The target was acyl carrier protein from Gammaproteobacteria.

Target sequence: MNTRKNEIERRICELLASYLESSNHPELEAHGEITGDTNLASDFTLDSFQIMEFMMEIEESFDILIDVNSLSNSHTVSDLAEIVISSLDDTAG

Starting nanobody (VHH): QVQLVESGGGLVQAGGSLRLSCAASGIDVEDFLVAWYRQDPGKQRALVARIFDPKFTRYDDSVKGRFTISRDNAKNTVHLQMNSLKPEDTAVYYCNAVDINLESDYWGQGTQVTVSS

This is the structural model for those sequences.
């Protein structure tokens, strides 16, 4: 039963596509699809500032506060979805 | 060396206001993710508010509409304006700054906020 994670990954994929479109990122047109396996740094060559900026957009979209210590190892949409799930569980209390 | 120094805490009656300040030295706050955390006795620190680049501010649901985080780059200081304070806001408040490359973080010593009913 991975329905919750799959839904969160889908929302993150939509946010990433929107972020890349709004910033006119040069690799967006060349890249096929955004999936849970997509790596922000290697697939779109995002630097640390852009990755942090995207993480803040995730926080706003899900209305959560992400533990910044968990960001140091996050590279894929799937990894980010796990972080979002952890934050939602902490915030729901 | 990096230092974060919190100030502005104290005792206030419920419904009152306080303004916390986090003065930084050794770093430029504009290059950092800066946050306020609070810690209740016997509990872990909880994120209260965070600012990154002036357009990205986030708040815990319990303080939305009452607290405002802001940044003064000229004074290298981050503020937390706390209005409509409640006894539940009683805690030690800590300033936290994280490098945008996520390689290091820094904490202040904390400032006590006590809200009496």

All structures and binding effects here came from computed models of the complex, not from measurements.

The first variant, F56L in the binder's CDR2 (numbering is sequential along each chain), was predicted to be tolerated. It traded an aromatic ring for a smaller, branched hydrophobic group. Neither it nor the starting design could be placed reliably on the target, and the starting design remained the parent.

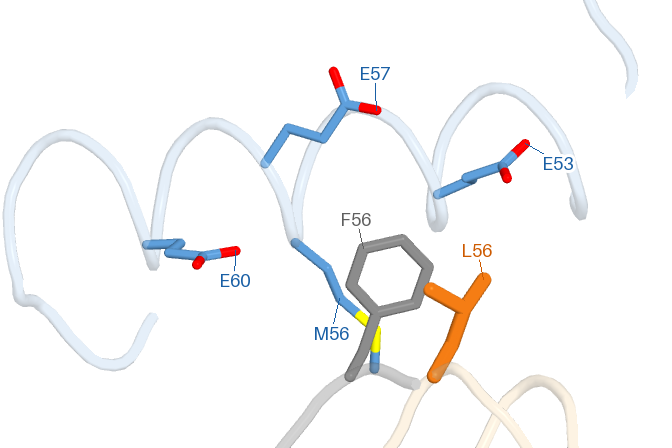
F56L near target E53, M56, E57 and E60, with the old side chain gray, the new one orange and target residues blue. These views use one predicted model apiece and draw its polar contacts as dashes; a bond that most other predictions lack is treated as absent in the text.

F56M, at the same position, left predicted affinity about level. The model did settle on a pose, with the flexible methionine lying against target F49, E53 and M56. These contacts brought no clear advantage, and the change was not kept.

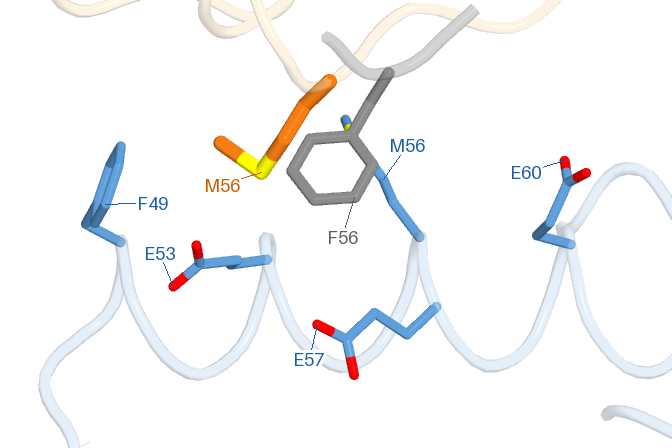
F56M with target F49, E53, M56, E57 and E60.

The CDR2 pair R50I+R58K was predicted to be damaging. Isoleucine removed a positive charge, while lysine kept one but offered fewer hydrogen bond donors than arginine. Losing charge could plausibly hurt against such an acidic target, but the binding mode was uncertain and the two changes could not be separated.

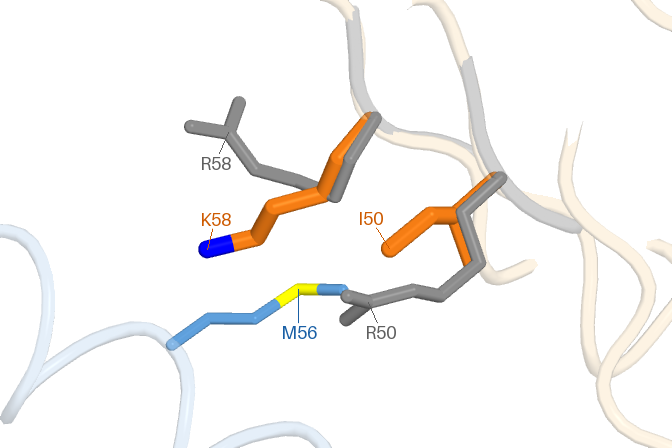
R50I+R58K near target M56, with the old binder superimposed on the new pose.

K55R, also in CDR2, was predicted to be harmless. The position stayed long and positively charged, no dependable pose emerged, and the parent kept its lysine.

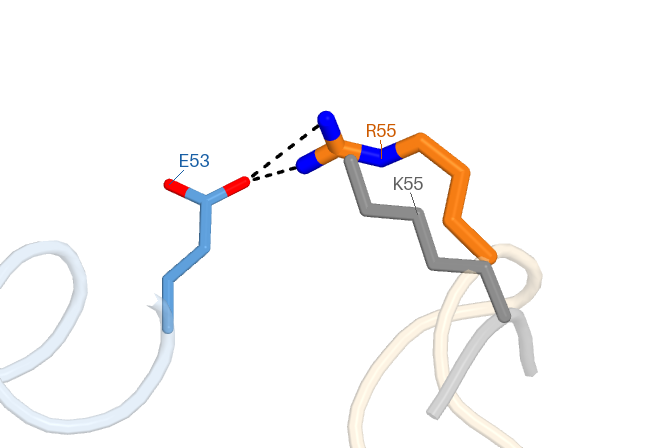
K55R beside target E53.

With F52L, predicted affinity hardly moved. This CDR2 side chain lost its ring but stayed hydrophobic. The model was too uncertain to say what either residue touched, and the change was dropped.

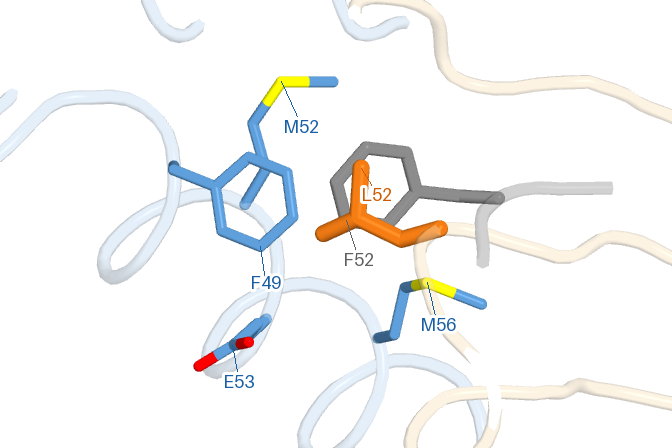
F52L among target F49, M52, E53 and M56.

In CDR3, I100M was predicted to be tolerated. Replacing a branched side chain with a longer, more pliable one gave a defined pose in which the methionine met target F49 and M52. That was a reasonable hydrophobic match, but it did not displace the parent.

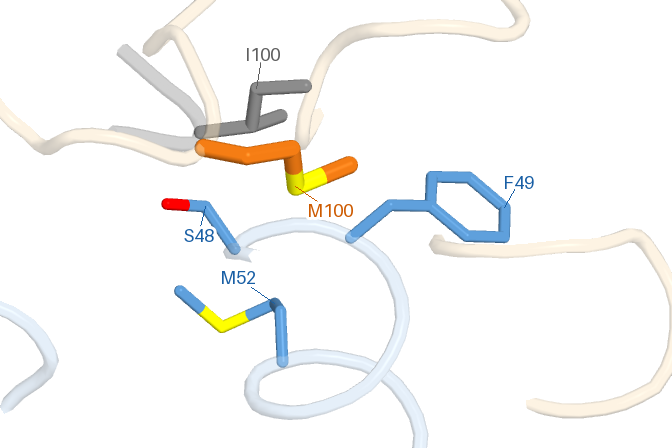
I100M with target S48, F49 and M52.

Predicted affinity decreased with R50N, which put a short, neutral amide in place of the CDR2 arginine. There were no trustworthy contacts to explain it. Still, both variants lacking R50 had fared worse, one hydrophobic there and one polar, suggesting that its charge or reach mattered.

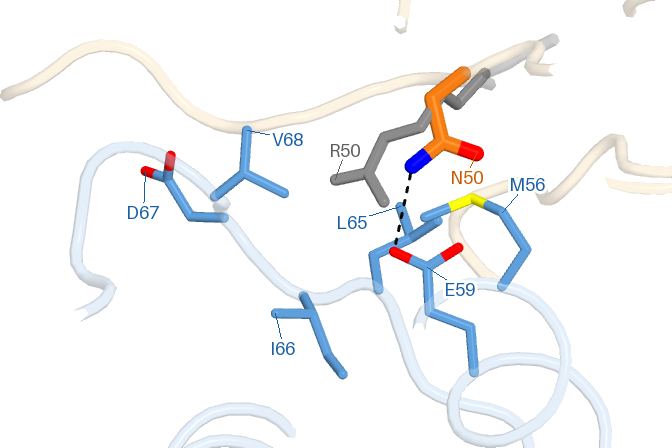
R50N with target M56, E59 and the stretch from L65 to V68.

F52P+R58H was predicted to be harmful. Proline removed an aromatic ring and constrained the CDR2 backbone, while histidine shortened position 58 and gave up most of its charge. With the complex unresolved, either could have been responsible.

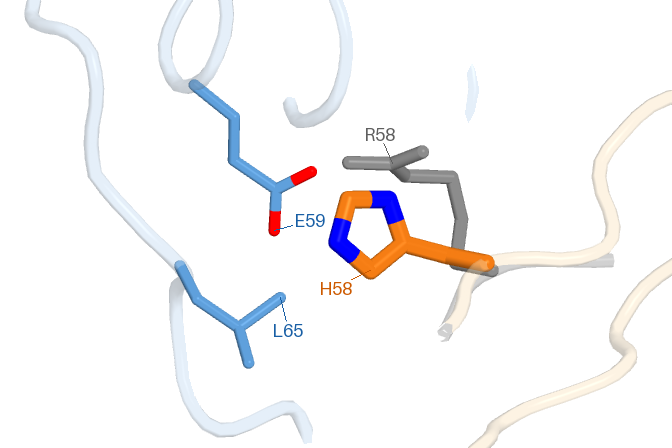
R58H near target E59 and L65, with the old binder overlaid on the new pose.

V98T in CDR3 made little difference to predicted affinity. Threonine has nearly the shape of valine, with a hydroxyl replacing a methyl group. Placement on the target remained doubtful, and valine stayed.

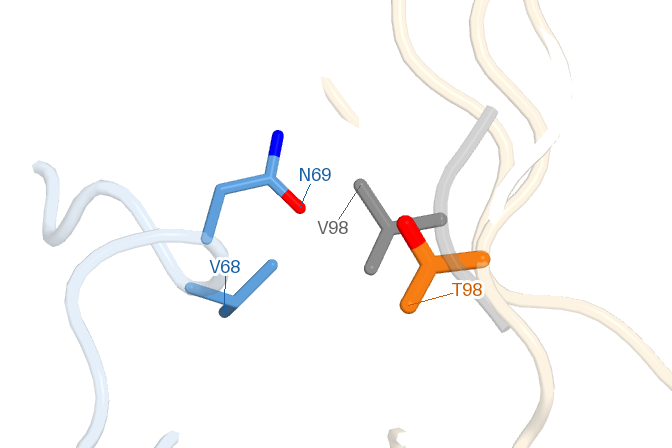
V98T next to target V68 and N69.

Y59L, at the end of CDR2, was predicted to be harmless. Losing the ring and its hydroxyl neither cost anything evident nor produced a convincing pose, so the parent was unchanged.

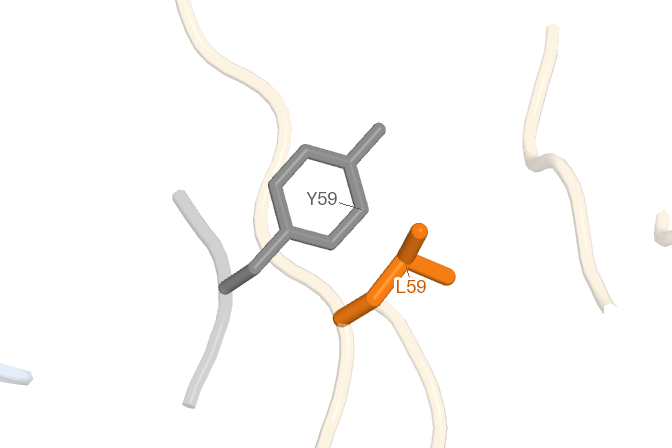
Y59L, with no target residue close enough to be drawn.

The CDR3 change L102W was predicted to be tolerated. Tryptophan offered much more surface to bury than leucine, but the model found no reliable arrangement for the complex. It was not carried forward.

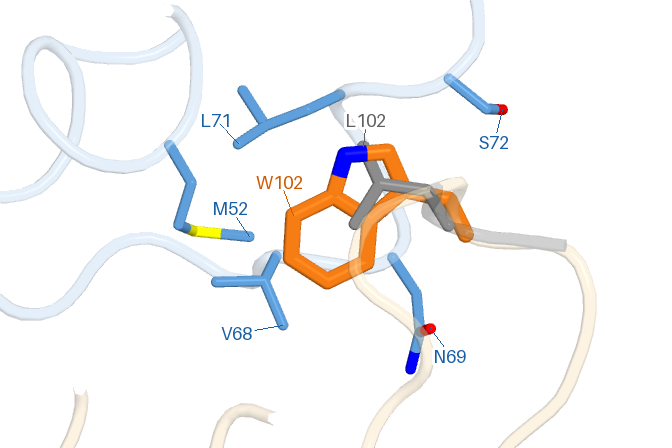
L102W with target M52, V68, N69, L71 and S72.

F52Q+D53E decreased predicted affinity. It made binder position 52 polar and lengthened the neighboring CDR2 acid without removing its charge. No contacts could be assigned. A preference for a sizeable hydrophobic residue at 52 would fit the leucine, proline and glutamine results, although the last two each came with a second change.

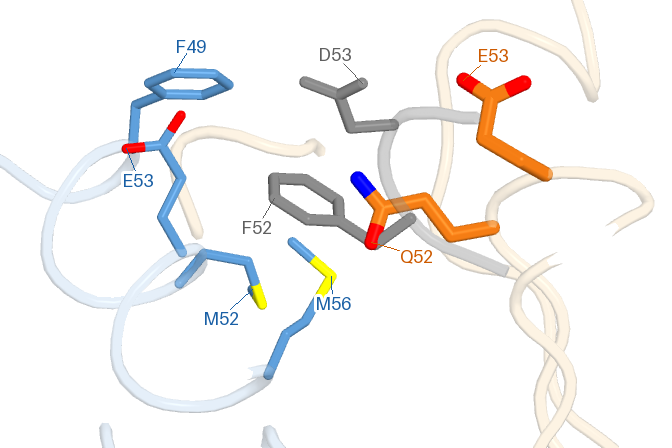
F52Q+D53E near target F49, M52, E53 and M56.

D53T increased predicted affinity and became the new parent. Where the starting design had no settled binding mode, this variant had one, with T53 resting against target F49 in a helix. Threonine is neutral and has a methyl group, so it probably suited that aromatic ring better than a strongly hydrated carboxylate. Shedding a negative charge may also have eased the approach to an acidic protein.

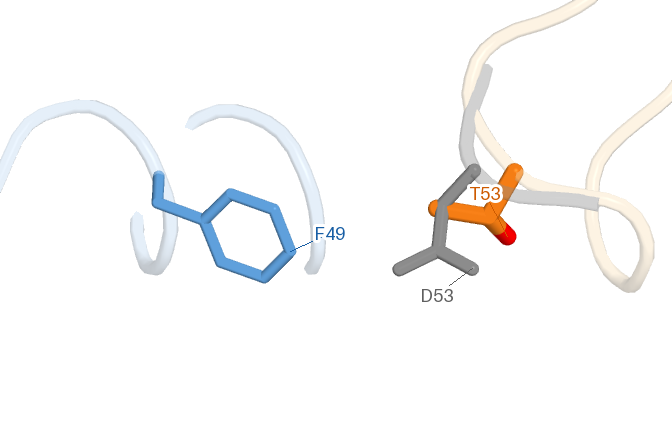
D53T beside target F49.

On that parent, F56K was predicted to be damaging. The binder's F56 had lain across target E53, M56, E57 and E60. Lysine still touched M56 and formed a salt bridge with E57, but gave up E53 and E60, and binder K55 lost its own bridge to E57. Elsewhere, binder K64 paired with target D63, while binder D61 came unfavorably close to that same acid. The new charge seemed merely to take over an existing salt bridge at the cost of broad ring packing, and it was discarded.

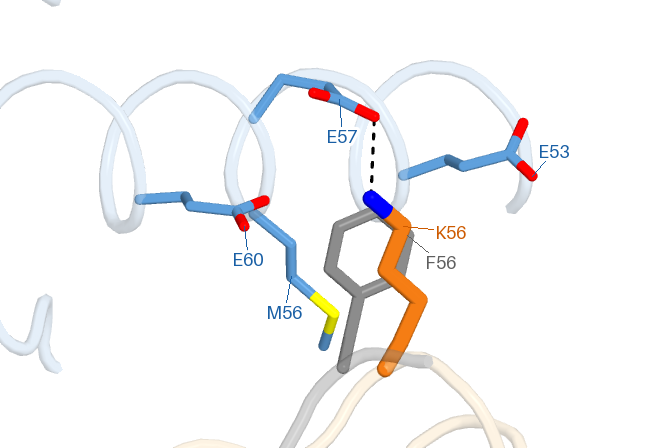
F56K with target E53, M56, E57 and E60.

F56Y+R58G was predicted to be advantageous, and both changes joined D53T in the parent. Tyrosine preserved the ring's contacts with target E53, M56 and E57, though not E60, and added a hydrogen bond to E57. Binder R58 had made a salt bridge with target D63, hydrogen bonded to the I64 backbone and leaned on L65, whereas glycine only grazed L65.

Meanwhile, in the binder's framework, Y37 gained a hydrogen bond to target D67 and K64 a salt bridge with target D63. These may have offset the missing arginine, while tyrosine combined packing with a donor suited to the acidic helix. Neither change was tested alone, so the gain belonged to the pair.

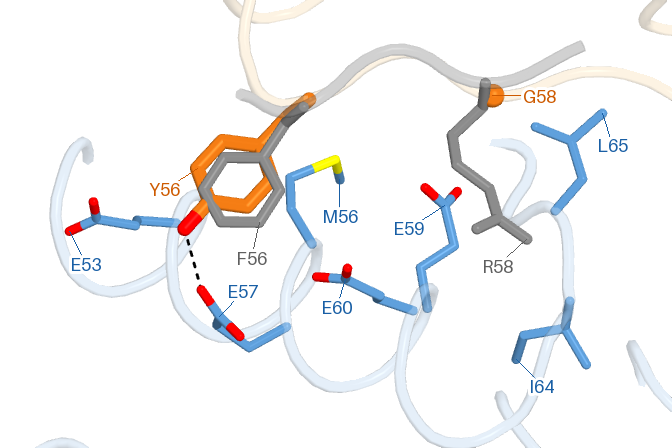
F56Y+R58G with target E53, M56, E57, E59, E60, I64 and L65.

Predicted affinity decreased with F52Y+I100H, which was not kept. Binder F52 had contacted target F49, M52, E53 and M56, but tyrosine retained only the methionines. In CDR3, histidine sat against target S48 and F49 as isoleucine had, and added a hydrogen bond to S48. However, binder N101 lost its bond to that serine, and a new contact between binder L102 and target M52 did not rescue the variant. Extra polarity around target F49 may have been a poor fit, though the blame could not be assigned to either change.

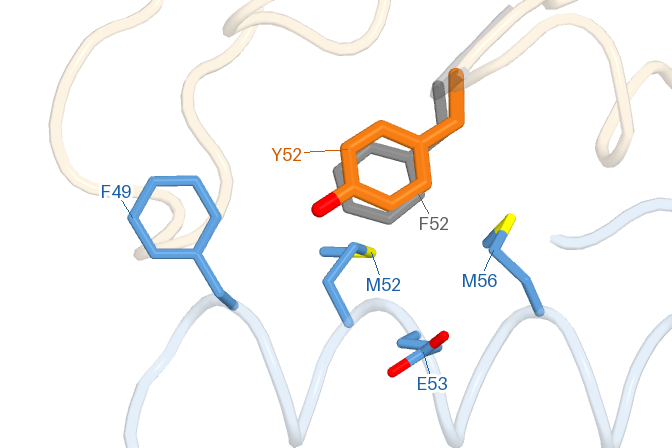
F52Y among target F49, M52, E53 and M56.

D105H in CDR3 was predicted to be helpful and was retained. Aspartate had only brushed target N69, whereas histidine lay against it and formed a hydrogen bond. Binder V98 also came into contact with N69. The imidazole probably helped by offering both a flat surface and a polar partner for the amide, and removing another negative charge may have contributed.

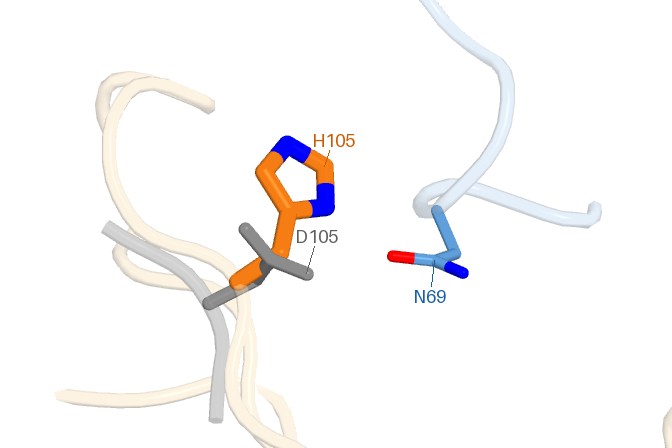
D105H beside target N69.

The best design overall was D53T+F56Y+R58G+D105H, with a large increase in predicted affinity over the start and an interface modelled with moderate confidence.

Final sequence: QVQLVESGGGLVQAGGSLRLSCAASGIDVEDFLVAWYRQDPGKQRALVARIFTPKYTGYDDSVKGRFTISRDNAKNTVHLQMNSLKPEDTAVYYCNAVDINLESHYWGQGTQVTVSS

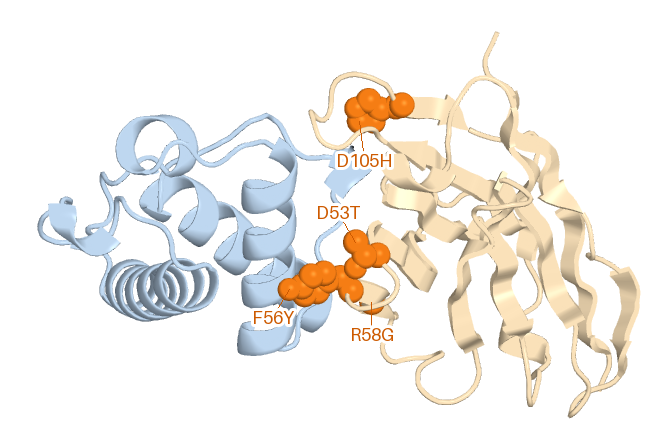
The whole final complex, with the target pale blue, the binder pale orange and the side chains that differ from the start as orange spheres.

For this target, the predictions favored hydrophobic cover for the helical patch of F49, M52 and M56. The binder supplied it mainly through F52 and I100, supported by L33 and a small, neutral T53. At binder position 56, an aromatic ring with a hydroxyl suited the boundary between target M56 and its neighboring glutamates, bonding to E57 and, in the final model, touching E60 again.

Around that patch, the models favored well-placed positive charges and hydrogen bonding groups. Binder R50 reached target E59 and the I66 backbone, K64 paired with target D63, and Y37 bonded to target D67, with framework L47 lying against target L65 and D67. In CDR3, polar N101 engaged target S48 and N73, hydrophobic L102 met target L71, and V98 and H105 both contacted target N69. Position 58 could do without a side chain, at least alongside Y56.

The predictions argued against keeping aspartate at binder positions 53 and 105, replacing R50, or trading the ring at 56 for lysine despite the nearby acids. More tentatively, since the evidence came only from paired changes, they also disfavored proline or added polarity at 52.